# Editing a minibinder against the LTD domain of human prelamin-A/C

The binder covers an exposed strand near the N-terminus of the LTD domain of human prelamin-A/C, together with a few neighboring residues. This surface is largely polar and offers a run of backbone groups for strand pairing.

Target sequence: SSFSQHARTSGRVAVEEVDEEGKFVRLRNKSNEDQSMGNWQIKRQNGDDPLLTYRFPPKFTLKAGQVVTIWAAGAGATHSPPTDLVWKAQNTWGCGNSLRTALINSTGEEVAMRKLVR

Starting sequence of the 93-residue binder: LAKFLDDELLKVRVFYLSGGVERTADLTAETPEEIAEKIVKIVEKYKATAVSAEAIGQPDVEMSASLSKDAKTLSISMRNKKKDIDFFDQHRF

Folding the sequences together gives this model.
């Protein structure tokens, strides 16, 4: 019955929201500077399930103050960069009692995360 | 993920209202996650109806804590201004 979430951000871009039904992950550039995110990754760990990895396109910039939503294919969203990206290979981000979403930069460093626990 | 503090423990003073009485607790931990867990346990154990908190002796650390009016949602924010690291926690009882 209890539900908690926590997040940590050590760069310009935060994991702002993770959909509990597995439809999307939303990131925000919380800074006043644009962030080049080409080939960055999102790694998703749902409980003990195999790790999921999404890779950003080779050229993608998240402008200062803006959000981007990365939709799973099954969510029915339209791919419309720069605000909406669709992960065509993955029907759902998944659901469960422990959902960890981490943003990985181009050098392999984890720079943000959000975890939901119920 | 970068450490919130490099060479020291987090030190936090928590103020909470329990049974109409104002109380305090001083907490130490290595991570903001641990501080948040300890505050959750204080709220549960003492059935707190109000909460606030501040960092002790750490001028680069900003924090806030609050409990919703119905005492069902605890929110905690911490920021290390020097390292530019943000932490957020929300717990629903």
């Amino acid at each position: 019955s209890s539900f908690s979430q926590h997040a940590r951000t050590s760069g310009r871009v935060a994991v702002e929201e993770v959909d509990e039904e597995g439809k999307f992950v939303r990131l925000r550039n919380k800074s006043n500077e644009d962030q080049s995110m080409g080939n960055w990754q999102i790694k998703r760990q749902n409980g003990d399930d195999p790790l999921l990895t999404y890779r950003f396109p080779p050229k993608f910039t998240l402008k200062a103050g803006q959000v981007v939503t990365i939709w799973a294919a099954g969510a029915g969203a339209t791919h419309s960069p720069p605000t909406d990206l669709v992960w065509k290979a993955q029907n759902t981000w998944g659901c469960g009692n422990s959902l960890r979403t981490a943003l990985i930069n181009s050098t392999g460093e984890e720079v943000a995360m959000r975890k939901l626990v119920r | 993920l970068a450490k919130f503090l490099d060479d020291e423990l987090l030190k936090v003073r928590v103020f909470y209202l329990s049974g109409g009485v104002e109380r305090t607790a001083d907490l130490t931990a290595e991570t903001p996650e641990e501080i948040a867990e300890k505050i959750v346990k204080i709220v549960e154990k003492y059935k707190a109806t109000a909460v606030s908190a501040e960092a002790i002796g750490q001028p680069d650390v900003e924090m806030s804590a609050s409990l919703s009016k119905d005492a069902k949602t605890l929110s905690i924010s911490m920021r290390n201004k020097k390292k530019d690291i943000d932490f957020f926690d929300q717990h629903r009882f």

All structures and binding effects described here are computed, and however reasonable they appear, none has been measured.

In the starting model, strand 6 of the binder pairs with the target strand: D86, F88, Q90 and R92 form backbone hydrogen bonds with target T9, A7, Q5 and F3, respectively. F87 and D89 rest against target H6, and D86 forms a salt bridge with target K30. L1, A2, E33 and I85 gather around target R8.

Target residues are always labeled as such, and all others belong to the binder. Each mutant is compared with the parent sequence, meaning the best design at that point.

## F88->E/Q90->E

For the binder in complex with the target, F88->E/Q90->E is predicted to enhance affinity. Both strand 6 positions keep their backbone bonds, to target A7 and Q5. E88 adds a salt bridge with target R114, which phenylalanine cannot form, and E33 settles against target H6. The new charge pair is a plausible cause, although the two edits are not separated. This mutant becomes the parent sequence.

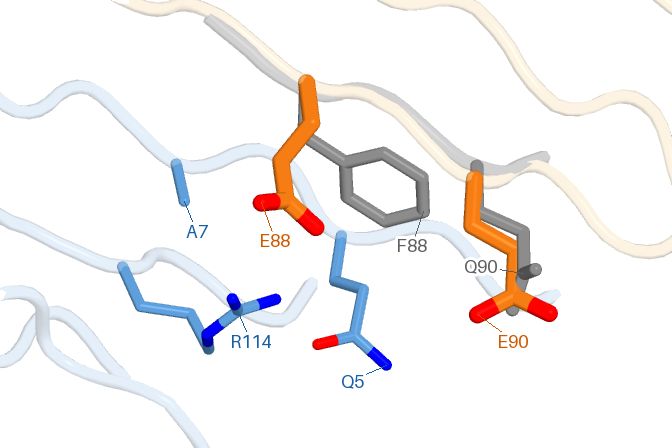
F88->E/Q90->E beside target Q5, A7 and R114, with old side chains in gray, new ones in orange and target residues in blue. These views use one predicted model apiece and draw its polar contacts as dashes; the discussion ignores those that don't recur across predictions.

## L1->R/E90->Q

The modeled complex suggests that L1->R/E90->Q loosens binding relative to the parent sequence. In the N-terminal loop, L1 lies against target R8, E110 and V111. Arginine forms a salt bridge with target E110, but gives up target V111 and brings positive charge near target R8 and R100. E33 also loses its contacts with target H6 and R8, while position 90 keeps its backbone bond. Repulsion may outweigh the new bridge. Neither edit is kept.

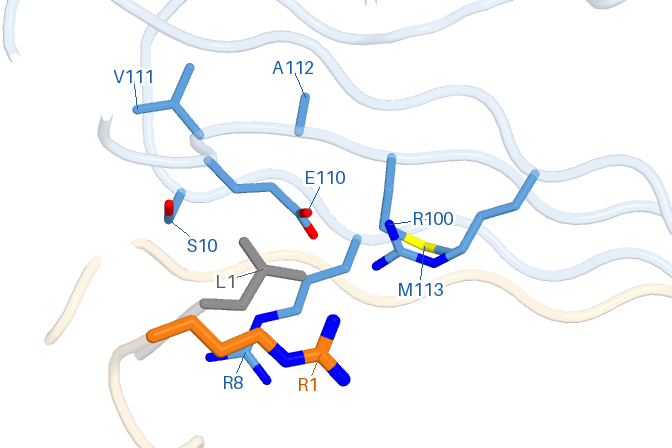
L1->R among target R8, R100, E110 and V111.

## E33->Y/D86->W

With E33->Y/D86->W, predicted association deteriorates sharply. The edits replace acids in helix 1 and strand 6 that bridge to target R8 and K30, respectively. Trading both charge pairs for bulky rings is a plausible cost, but the mutant cannot be placed reliably on the target, so its contacts are unknown. The parent sequence stands.

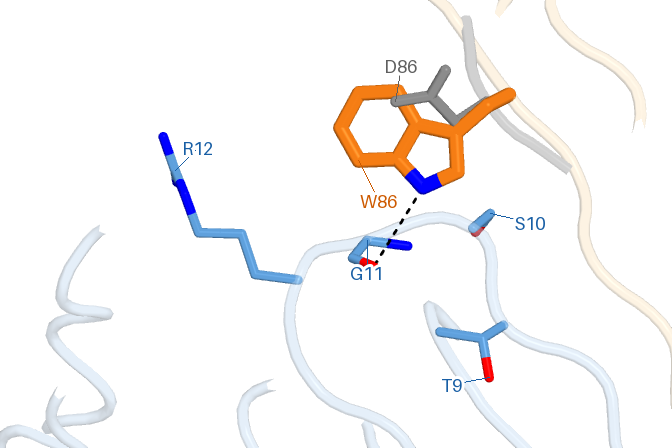
D86->W near target T9, S10, G11 and R12, with the old binder superimposed on the new pose.

## D86->E

Binding under D86->E is predicted to be impaired. Glutamate retains both the backbone bond to target T9 and the salt bridge with target K30. Elsewhere, E33 and F87 gain contacts, but I85 leaves target R8, D89 leaves target H6, and R92 loses its backbone bond to target F3. The extra methylene may shift how the whole strand sits. Aspartate stays.

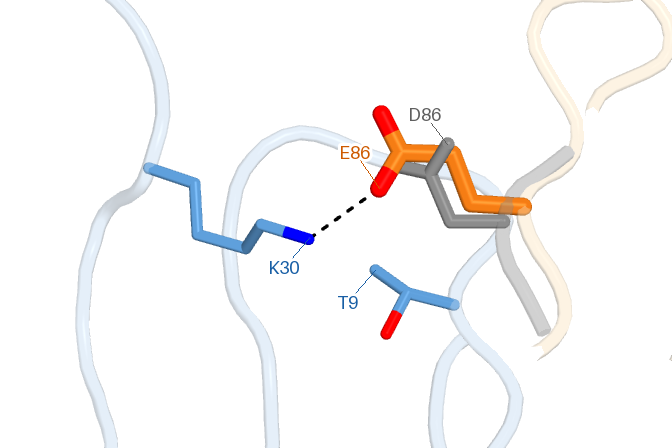
D86->E beside target T9 and K30.

## K3->Y/I85->L

For K3->Y/I85->L, the computed verdict is a loss. Loop residue K3 only grazes target R8, and tyrosine finds no lasting contact. On strand 6, position 85 shifts from target R8 to target S10. A2 loses its backbone hydrogen bond to target R8, and R79 approaches the like charge of target K30. Either edit could be responsible, and both are dropped.

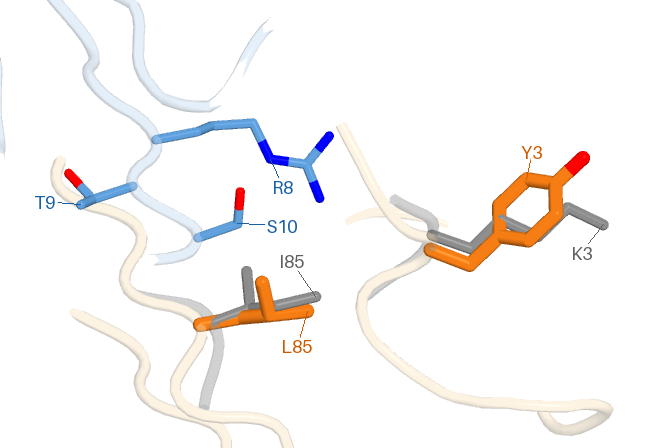
K3->Y/I85->L near target R8, T9 and S10.

## D89->H/E90->Q

In the modeled complex, D89->H/E90->Q is an affinity-enhancing change. Position 89 still lies against target H6, and position 90 still pairs with target Q5, so the contacts alone do not explain the gain. An imidazole ring may suit the target histidine better than a small carboxylate does. Both edits enter the parent sequence.

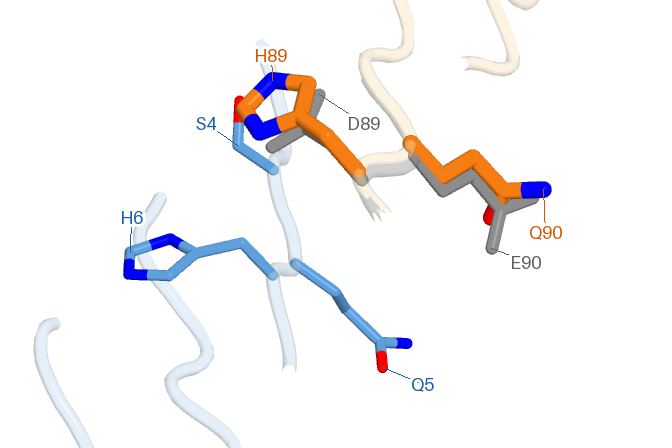
D89->H/E90->Q beside target S4, Q5 and H6.

## F4->D/E88->Y/H91->I

The model suggests that F4->D/E88->Y/H91->I greatly loosens binding. D4 gains a salt bridge with target R8, but its loop neighbors L1 and A2 lose their hold on that arginine. On strand 6, Y88 keeps the backbone bond while forfeiting the bridge to target R114, and I91 cannot make the hydrogen bond that H91 offers target S4. These losses together probably outweigh the new charge pair. No edit is retained.

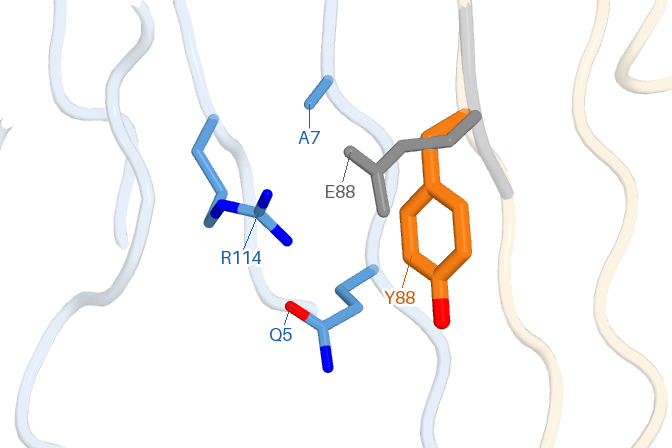
E88->Y beside target Q5, A7 and R114.

## Q90->N/R92->F

With Q90->N/R92->F, predicted association seems to hold. Both positions keep their backbone bonds, F92 adds side-chain contact with target F3, and F87 reaches target R8. The added packing brings no evident net benefit, and the parent sequence is unchanged.

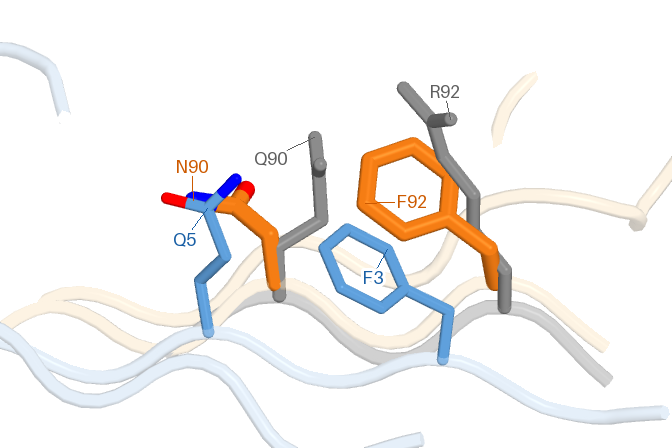
Q90->N/R92->F beside target F3 and Q5.

## K41->E

Modeled binding under K41->E is preserved. This helix 1 position makes no persistent target contact with either charge. L1, A2 and E33 lose contacts with target R8 at no clear cost, which cautions against explaining other outcomes by those contacts alone. The edit is not carried forward.

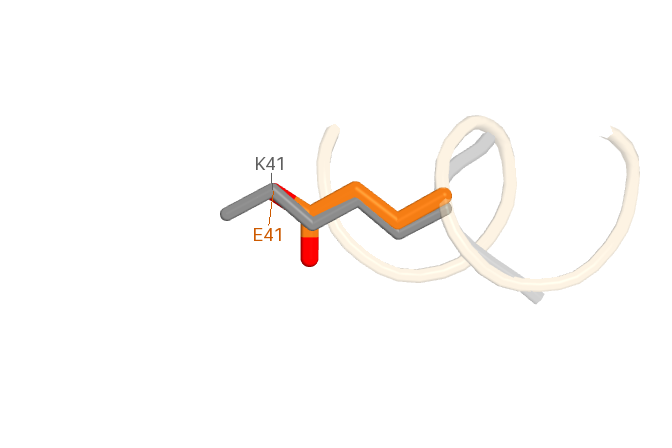
K41->E, with no target residue near enough to be drawn.

## K3->R/F4->Q/Q90->T

The prediction for K3->R/F4->Q/Q90->T is a large loss. Positions 3 and 4 give up their glancing contact with target R8. The loop's backbone bond to that arginine moves from A2 to L1, which stops packing against target R8 and E110. T90 still pairs with target Q5. A rearranged loop may contribute, but the contacts do not clearly account for so large an effect. The parent sequence stands.

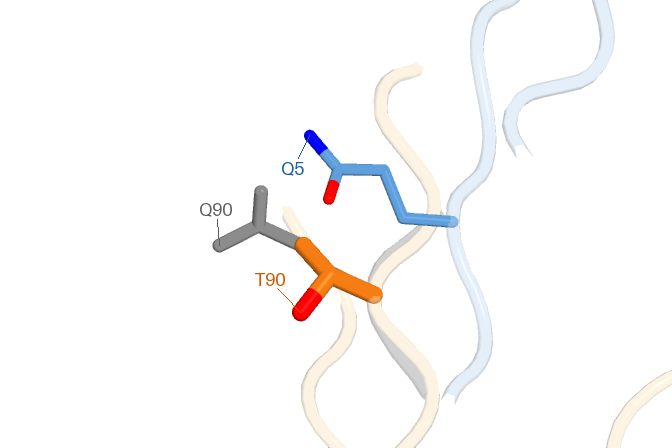
Q90->T beside target Q5.

## E54->K/Q90->S

For the bound complex, E54->K/Q90->S is predicted to enhance affinity slightly. Position 54, on strand 3, has no stable target contact before or after, and serine makes the same backbone bond to target Q5 as glutamine. The contacts leave this small gain unexplained. Both edits are carried forward.

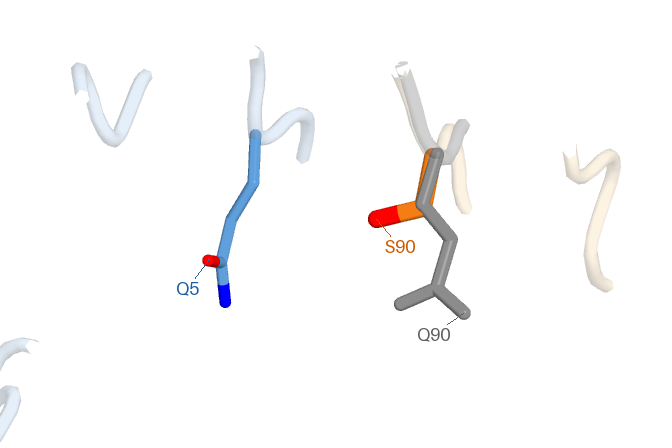
Q90->S beside target Q5.

## H89->Y

The modeled complex suggests that H89->Y tightens binding relative to the parent sequence. Histidine touches target H6, whereas tyrosine spans target S4 and H6. E88 loses its packing against target A7, yet the balance is favorable. This single edit isolates position 89, where a larger ring plausibly covers more of the target strand. Y89 joins the parent sequence.

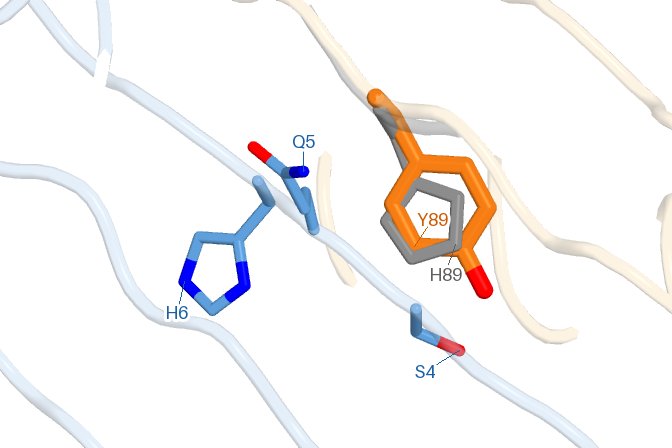
H89->Y beside target S4, Q5 and H6.

## V21->K/Y89->H/S90->E

With V21->K/Y89->H/S90->E, computed association seems to deteriorate. Position 21, on strand 2, has no lasting target contact, and E90 keeps its backbone bond. Position 89 no longer reaches target S4, H91 trades its hydrogen bond to that serine for packing, and D86 loses its bridge to target K30. Undoing the favorable tyrosine probably contributes. The edits are discarded.

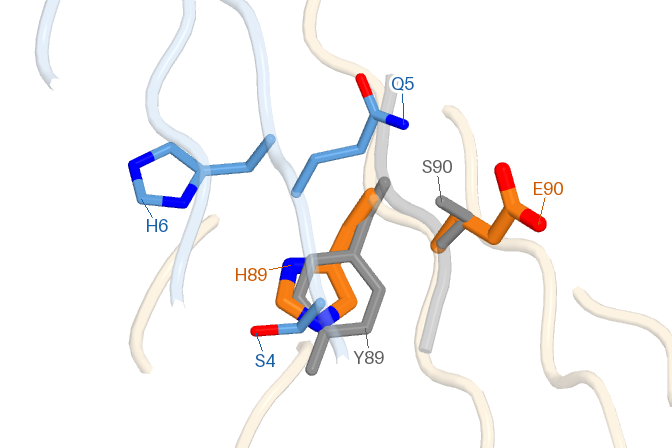
Y89->H/S90->E beside target S4, Q5 and H6.

## L1->M/V51->I/Y89->F

Predicted binding under L1->M/V51->I/Y89->F is slightly improved. Methionine keeps the contacts of leucine with target R8, E110 and V111 and extends to target T9 and A112. F89 retains target H6 but not target S4, and I51, on strand 3, makes no sustained target contact. The reach of a flexible, uncharged side chain at position 1 may explain the gain, though no edit is isolated. All three enter the parent sequence.

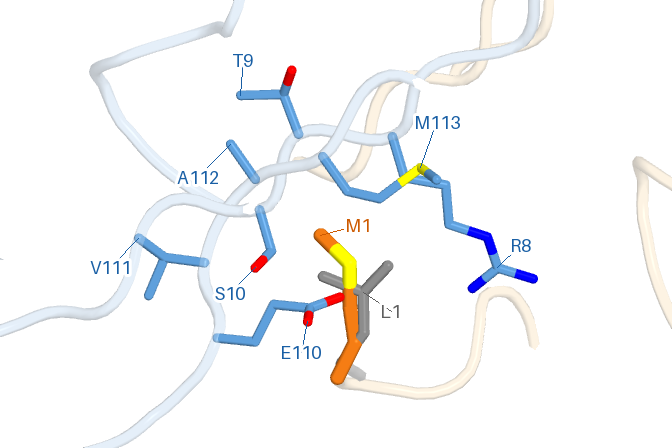
L1->M among target R8, T9, E110, V111 and A112.

## A2->Y/D84->T

For A2->Y/D84->T, the computed verdict is a loss. Y2 leans on target R8 in place of the backbone hydrogen bond made by alanine, and M1 loses target R8, T9 and V111. Position 84, on strand 6, only brushes the target in either form. A bulky ring may displace the N-terminal loop, although a cost from threonine cannot be excluded. Neither edit is kept.

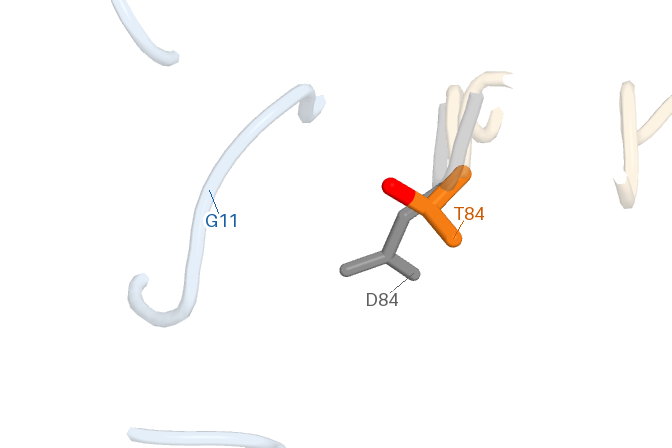
D84->T near target G11.

## F87->W/R92->L

In the modeled complex, F87->W/R92->L is an affinity-neutral change. Tryptophan lies against target H6 as phenylalanine does, and L92 keeps the backbone bond to target F3. Other changes may offset one another: E33, for example, loses its bridge to target R8 but gains a hydrogen bond to target H6. The parent sequence is retained.

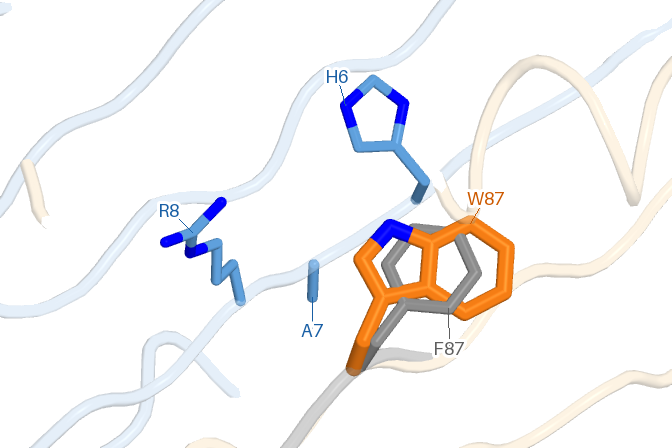
F87->W beside target H6, A7 and R8.

## The resulting design and what the target favors

The best design carries L1->M/V51->I/E54->K/F88->E/D89->F/Q90->S. It is predicted to bind far better than the starting design, and its interface is modeled with confidence.

Final sequence: MAKFLDDELLKVRVFYLSGGVERTADLTAETPEEIAEKIVKIVEKYKATAISAKAIGQPDVEMSASLSKDAKTLSISMRNKKKDIDFEFSHRF

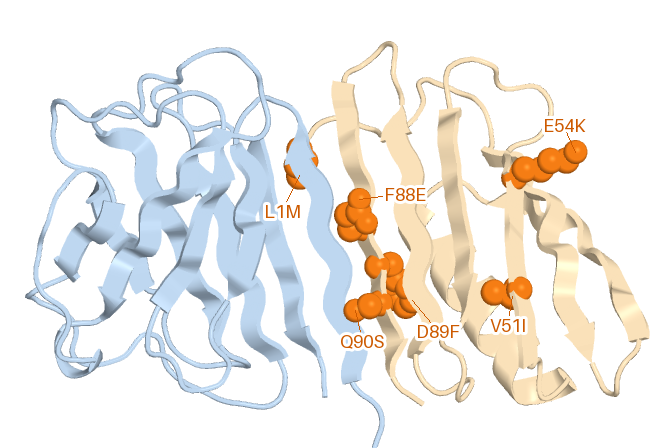
The whole final complex, with the target in pale blue, the binder in pale orange and side chains that differ from the start as orange spheres.

The predictions favor a binder strand whose positions 86, 88, 90 and 92 pair through the backbone with target T9, A7, Q5 and F3. Position 86 is best served by aspartate facing target K30, since even glutamate fares worse. Glutamate appears preferable to an aromatic residue at 88, though the evidence comes from combined edits and its bridge to target R114 is not among the final model's contacts. Positions 90 and 92 accept several side chains without losing their backbone bonds.

On the other face of the strand, the models favor aromatic rings at 87 and 89 against target H6, with tyrosine or phenylalanine at 89, and retain a hydrogen-bonding histidine at 91 for target S4. Around target R8, they favor a flexible hydrophobic residue at 1, a small residue at 2 and an acid at 33. Although drawn from combined edits, the predictions argue against positive charge at 1, bulk at 2, replacing K3 and F4, and exchanging the interface acids for large aromatic residues.